The target was an HTH hxlR-type domain-containing protein from Cyanobacteriota: MGKQQGLMTAEQTCTDSACPIQVVLEAIGHKWSILILRLLRDQPRRPSELMMLLPGISSKTLTQRLRGLERHGLIVRRVYPEVPPHVEYALTAKGQEVEPVMQAMAQLGLKWVDSDDPCGCHPNAKLTVV

The starting design was an 89-residue helical minibinder: EEEEEEEEGEEEEKEEILELLYRLMDQFEYFVALAEEAGDPDAEEYERLFDEMLDDESSYSSYEAKQKIFEEYSEKFEKNMEDFQARHQ

The site combined a helical surface of the target, including Pro47, Ser48, Met51, Met52, Ser59, Lys60, Thr63 and Arg67, with strands and a loop running from Arg77 to Tyr89. The binder's first helix lay against the Ser48 region and the strands, while its second faced Ser59 through Arg67. All structures and binding effects described here were computed, and none was measured.

## Mutant 1

This mutant changed aspartate 26 to glutamate, phenylalanine 50 to methionine and leucine 54 to phenylalanine. Asp26 had hydrogen-bonded to the side chain and backbone of target Ser48, Phe50 had grazed Thr63 and Arg67, and Leu54 had packed against Lys60 and Thr63. With these substitutions, predicted affinity fell sharply. No reliable pose emerged, and the three effects could not be separated.

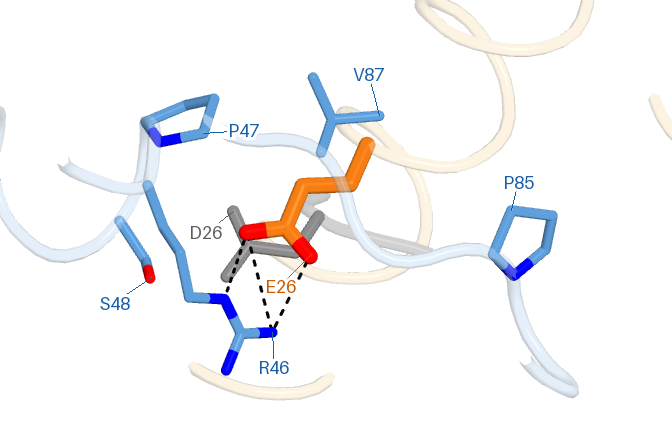
Aspartate 26 to glutamate near Arg46, Pro47 and Ser48, with the old side chain gray, the new one orange and target residues blue. In every panel, a dashed line is a polar contact in that particular model; the text counts only contacts that most of the models share.

## Mutant 2

Next came glutamate 57 to tyrosine, replacing a hydrogen-bond partner of target Ser59. Modeling suggested that the binder lost much of its affinity. Its placement became uncertain, perhaps because a neutral ring could not stand in for the carboxylate.

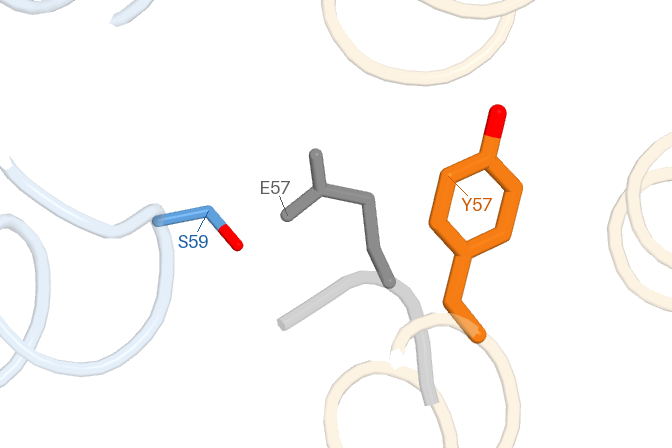
Glutamate 57 to tyrosine beside target Ser59.

## Mutant 3

Aspartate 26 to phenylalanine altered the partner of target Ser48 alone. The mutant was predicted to associate far less readily than the working design, and could not be placed with confidence. A bulky ring unable to accept those hydrogen bonds probably suited this polar spot poorly.

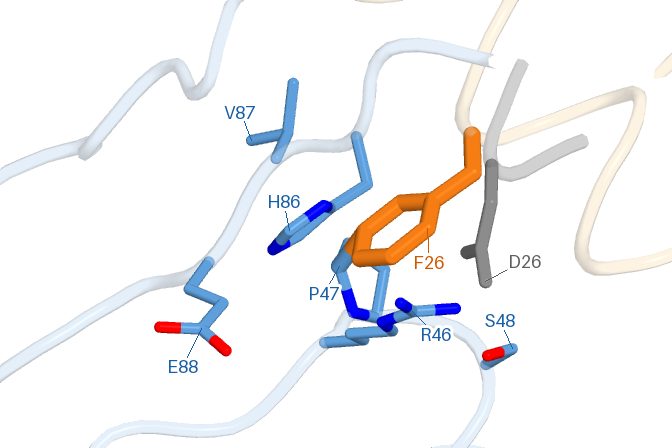
Aspartate 26 to phenylalanine near target Arg46, Ser48 and Val87.

## Mutant 4

Glutamate 29 to serine, phenylalanine 50 to glutamate and glutamate 57 to leucine came together. Glu29 had packed against target Val87 and Tyr89 and hydrogen-bonded to the latter, Phe50 had brushed Thr63 and Arg67, and Glu57 had bonded to Ser59. Bearing these substitutions, the binder was predicted to bind less strongly. Glu50 formed a salt bridge with Arg67, but Ser29 and Leu57 made only glancing contacts, so the lost hydrogen bonds may have outweighed the gain.

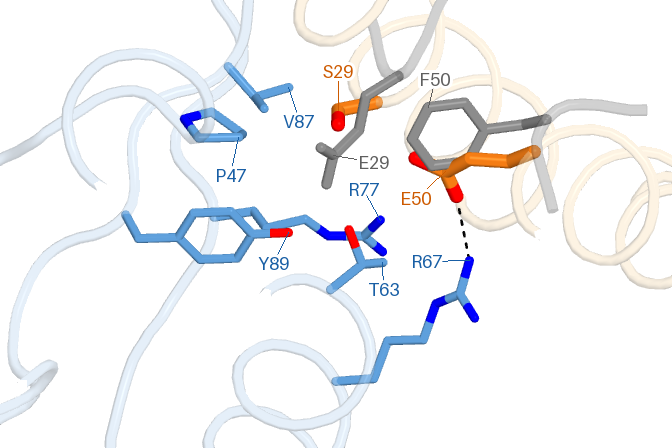
Glutamate 29 to serine and phenylalanine 50 to glutamate, with target Thr63, Arg67, Val87 and Tyr89.

## Mutant 5

Glutamate 57 to alanine cut the partner of target Ser59 back to a methyl group. This greatly destabilized the modeled complex, leaving no dependable pose. Since alanine could hardly clash, the missing carboxylate was the likelier cause.

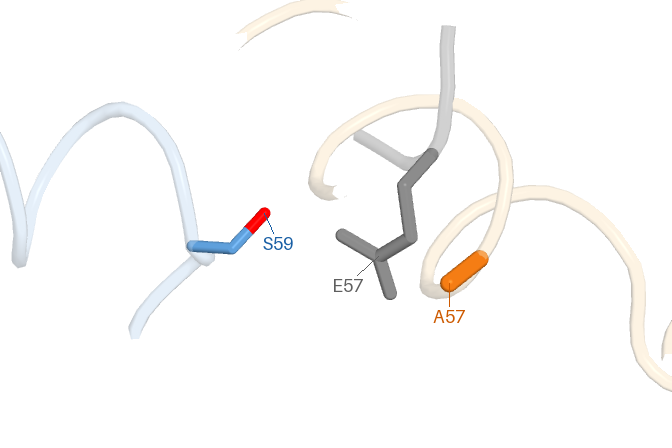
Glutamate 57 to alanine beside target Ser59.

## Mutant 6

Glutamate 57 to isoleucine put a branched hydrocarbon opposite target Ser59. Carrying it, the binder was severely impaired in predicted binding. Again no pose was trustworthy, suggesting that hydrophobic bulk could not replace the acid.

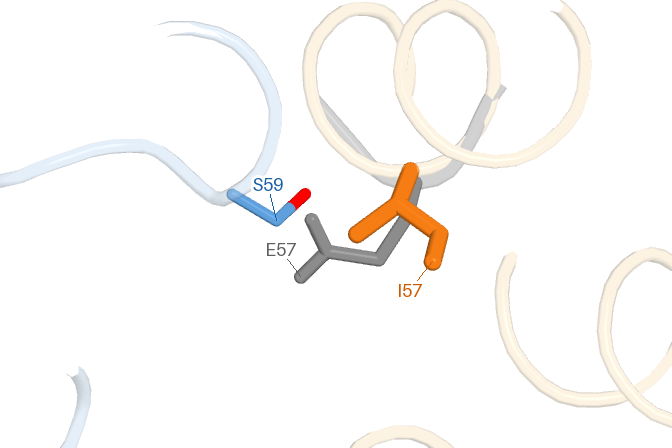
Glutamate 57 to isoleucine beside target Ser59.

## Mutant 7

Alanine 33 to leucine enlarged a residue that had lightly touched target Arg77, Val79 and Val87. Computed affinity fell. Leu33 only skimmed Arg77 and Val87, and the binder's Glu36 lost its salt bridge to Arg77, possibly because the larger neighbor crowded the pair.

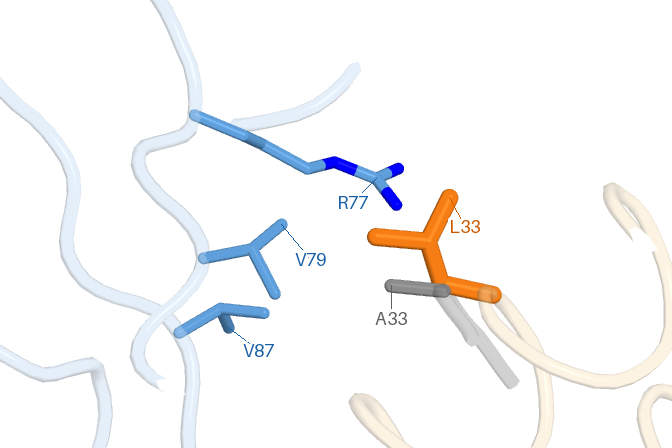
Alanine 33 to leucine among target Arg77, Val79 and Val87.

## Mutant 8

This mutant combined glycine 9 to alanine, tyrosine 22 to leucine and glutamate 75 to proline. Only Tyr22 had made steady contact, against target Met51 and Met52. Modeling suggested that the binder gained affinity, and this became the working design.

Leu22 kept both methionines and added Ser48, while Ala9 and Pro75 remained off the interface. The binder's Ala33, Glu37 and Glu47 now packed against Arg77, Val79 and Arg67, respectively. Leucine suited the methionines chemically, but alanine's preference for helices could also have helped, and no substitution could be credited alone.

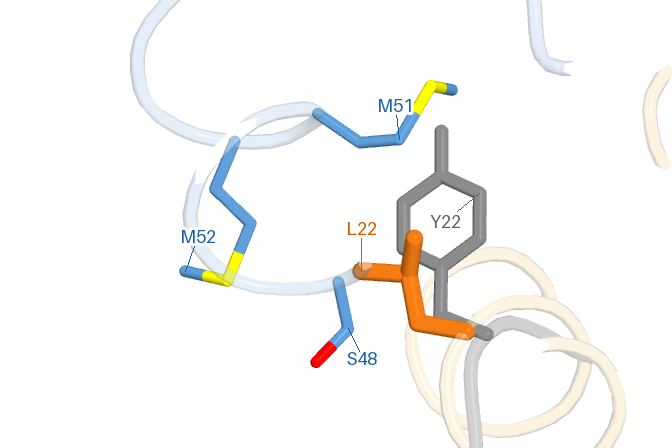
Tyrosine 22 to leucine against target Ser48, Met51 and Met52.

## Mutant 9

Methionine 25 to leucine changed a residue that had rested on target Ser59. The mutant was predicted to associate more readily, and was carried forward. Leu25 packed against Pro47 instead, its compact, branched side chain probably fitting the proline ring better than flexible methionine had.

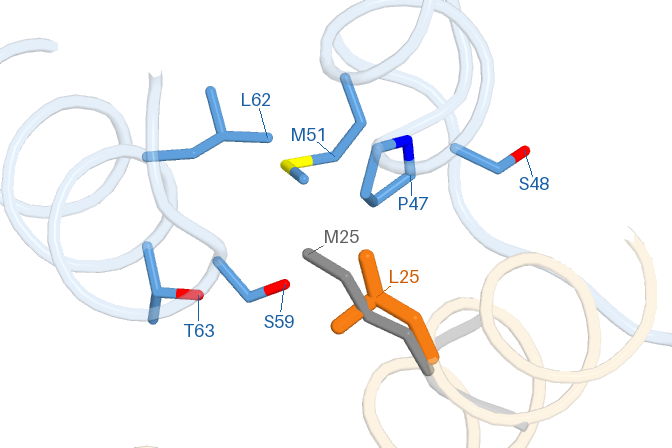
Methionine 25 to leucine near target Pro47, Met51 and Ser59.

## Mutant 10

Glutamate 29 to alanine accompanied serine 58 to aspartate and glutamate 78 to glycine. Glu29 had packed against target Pro47 and Val87 and hydrogen-bonded to Tyr89; binder Ser58 had grazed Lys60, and Glu78 had no steady partner. This binder was expected to bind far less strongly. Ala29 lost the hydrogen bond and most of the packing, and neither Asp58 nor Gly78 held a contact. Glycine may also have loosened the third helix.

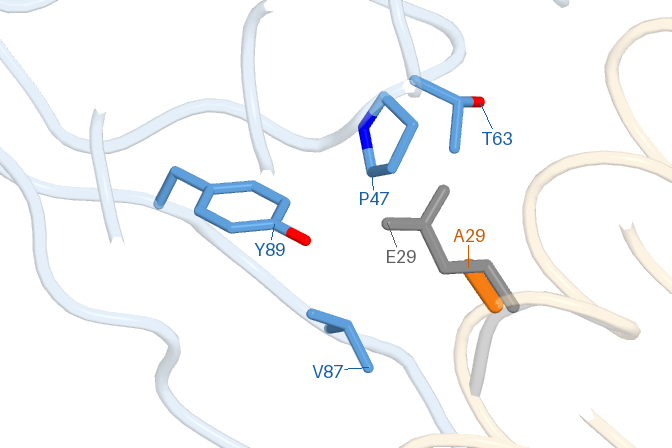
Glutamate 29 to alanine near target Pro47, Val87 and Tyr89.

## Mutant 11

Glutamate 57 to aspartate shortened a side chain that by now only brushed target Ser59. The modeled complex was about as stable as before, and the substitution was not kept. Asp57 had no steady contact. Binder Glu29 gained salt bridges to Arg67 and Arg77, while Asp55 lost Lys60 and Glu47 approached the like-charged target Glu70. Negative charge at position 57 seemed to matter more than the bond to Ser59.

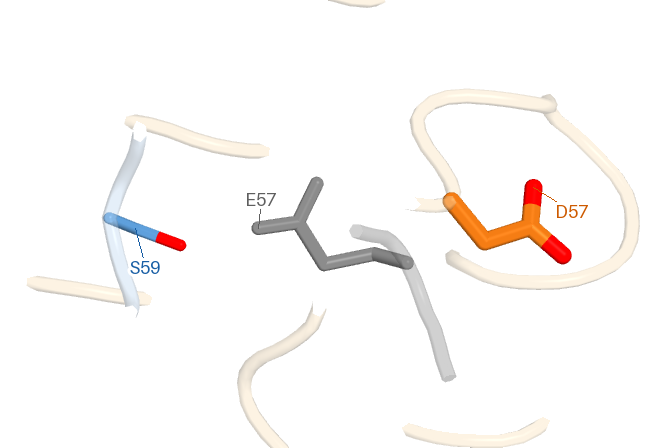
Glutamate 57 to aspartate beside target Ser59.

## Mutant 12

Here the substitutions were tyrosine 30 to glutamate, glutamate 47 to aspartate and leucine 54 to valine. Tyr30 had lain against target Val79, Pro81, Pro85, His86 and Val87, Glu47 had formed a salt bridge with Arg67, and Leu54 had packed against Ser59, Lys60 and Thr63. Predicted binding was badly impaired, with no credible pose. Swapping a ring for a charge in a largely nonpolar patch was the chief suspect, though it was not tested alone.

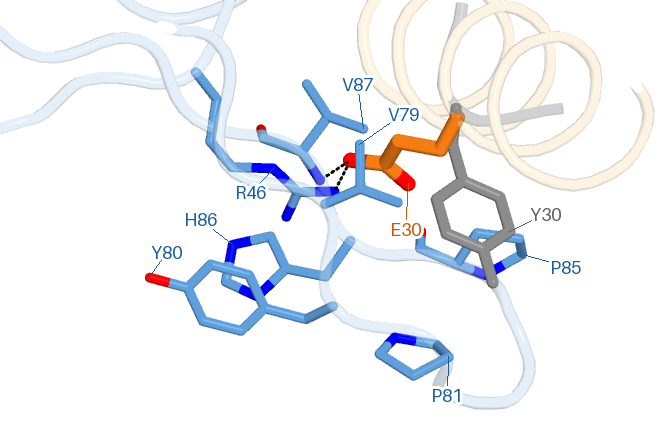
Tyrosine 30 to glutamate among target Val79, Pro81, Pro85, His86 and Val87.

## Mutant 13

Glutamate 57 to tryptophan replaced the light contact with target Ser59 with a large ring. Predicted affinity fell steeply. Trp57 found no steady partner and the pose shifted: binder Glu29 gained a salt bridge to Arg67, but Glu37 left Val79 and Leu54 left Thr63. This again pointed to a preference for an acid here.

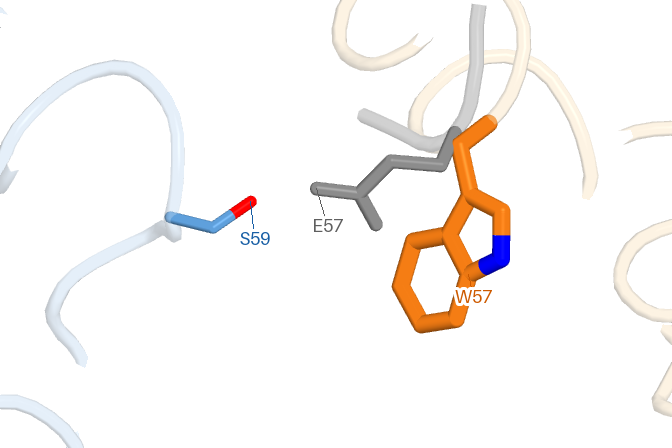
Glutamate 57 to tryptophan beside target Ser59.

## Mutant 14

Glutamate 37 to glutamine neutralized a residue packed against target Val79. Modeling suggested that the binder roughly retained its affinity, and the working design stood. Gln37 touched Val79 only lightly, so neither the charge nor close packing seemed essential.

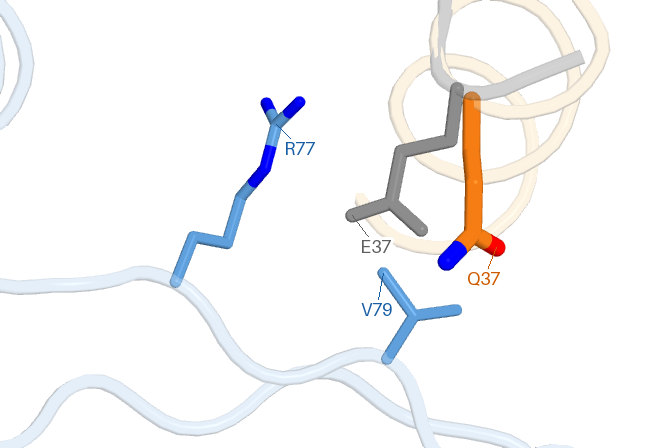
Glutamine replacing glutamate 37 near target Arg77 and Val79.

## Mutant 15

Glutamine 85 to leucine altered a third-helix residue without steady target contact. The mutant was expected to associate about as readily as the working design, and was not retained. Leu85 also stayed clear of the target, which probably explained the indifference.

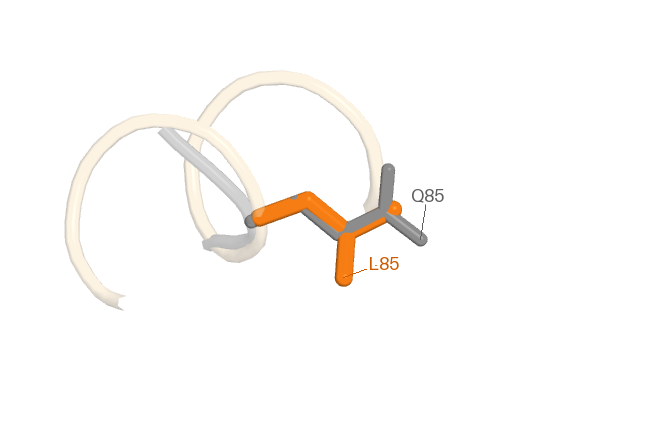
Glutamine 85 to leucine, with no target residue close enough to draw.

## Mutant 16

Alanine 33 to glutamine lengthened a residue now packed against target Arg77. Bearing it, the binder was predicted to bind much less strongly, and no convincing pose was found. Since both nonpolar leucine and polar glutamine had fared worse than alanine, space was probably the constraint.

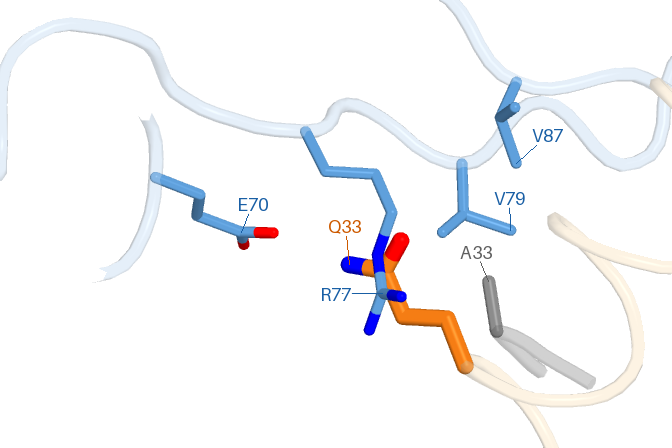
Alanine 33 to glutamine, laid onto the earlier design's pose, with target Glu70, Arg77, Val79 and Val87.

## Mutant 17

Lysine 14 to arginine joined glutamate 29 to alanine and serine 58 to aspartate. Lys14 had no steady partner, Glu29 had engaged target Pro47, Val87 and Tyr89, and binder Ser58 had grazed Lys60. The combination stabilized the modeled complex and became the working design.

Arg14 stayed off the interface and Ala29 made only slight contacts, but Asp58 hydrogen-bonded to the target's Ser58 and packed against Lys60, a plausible partner for an acid. Binder Leu25 added packing on Ser59 and Phe50 on Thr63, while Asp55 lost its packing on Lys60. Mutant 10 had shared Ala29 and Asp58, so the contrast implicated its Gly78, the new Arg14, or both, through effects the contacts did not explain.

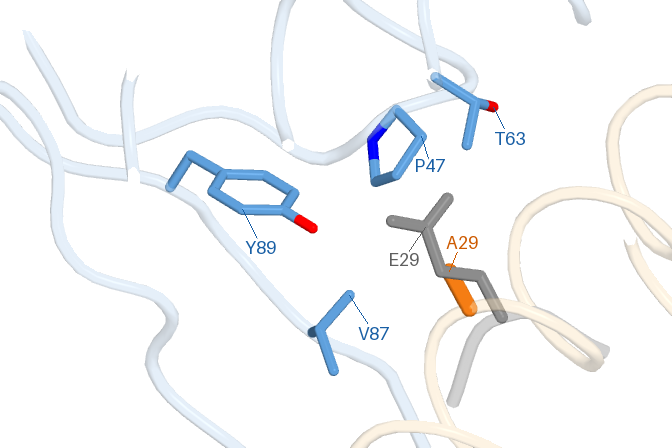
Glutamate 29 to alanine with target Pro47, Thr63, Val87 and Tyr89.

## Mutant 18

Leucine 22 to tyrosine came with phenylalanine 31 to leucine and leucine 54 to valine. Leu22 had packed against target Ser48, Met51 and Met52, and Leu54 against Ser59, Lys60 and Thr63; Phe31 had no steady contact. Predicted binding was essentially unchanged, and the working design stood.

Tyr22 kept the same partners, Leu31 made no steady contact, and Val54 no longer reached Thr63. Binder Asp26 lost a salt bridge to Arg46, Leu25 traded Ser59 for Met51, and Asp55 regained packing on Lys60. Positions 22 and 54 apparently allowed some latitude, weakening the case for Leu22 as the source of mutant 8's gain.

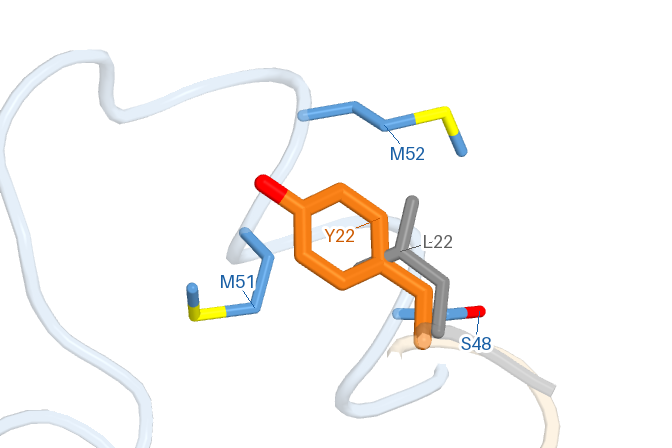
Leucine 22 to tyrosine against target Ser48, Met51 and Met52.

## What the target favored

The best design was mutant 17, with a confidently modeled interface and predicted binding far better than the start. It carried Ala9, Arg14, Leu22, Leu25, Ala29, Asp58 and Pro75.

Its sequence was: EEEEEEEEAEEEEREEILELLLRLLDQFAYFVALAEEAGDPDAEEYERLFDEMLDDEDSYSSYEAKQKIFEEYSPKFEKNMEDFQARHQ

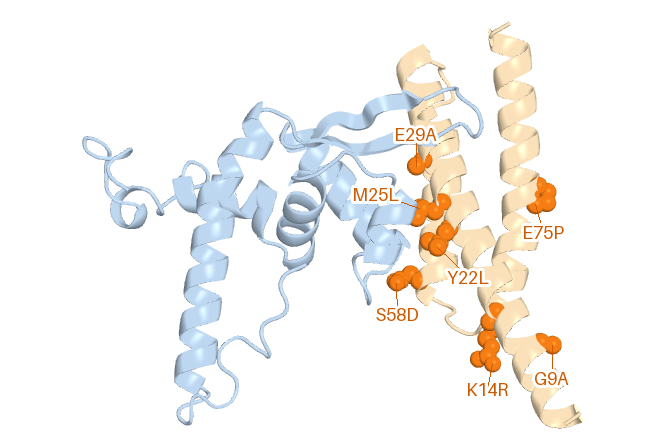
The final complex, with the target pale blue, the binder pale orange and side chains differing from the start as orange spheres.

On the binder's first helix, the predictions favored leucine or tyrosine at 22 against target Met51 and Met52, leucine at 25 against Pro47, and aspartate at 26 for Ser48 and Arg46. Tyr30 covered the patch from Val79 to Val87, and a small residue at 33 appeared to leave room for Glu36 to pair with Arg77.

On the second helix, they favored acids facing the target's basic residues: Glu47 and Asp51 at Arg67, and Asp55 and Asp58 at Lys60, alongside nonpolar packing from Phe50 and Leu54. Position 57 tolerated only glutamate or aspartate among the residues tried, despite its slight contact. The models argued against neutral residues at 57, a ring at 26 and larger side chains at 33, and, less certainly, against a charge at 30 or glycine at 78.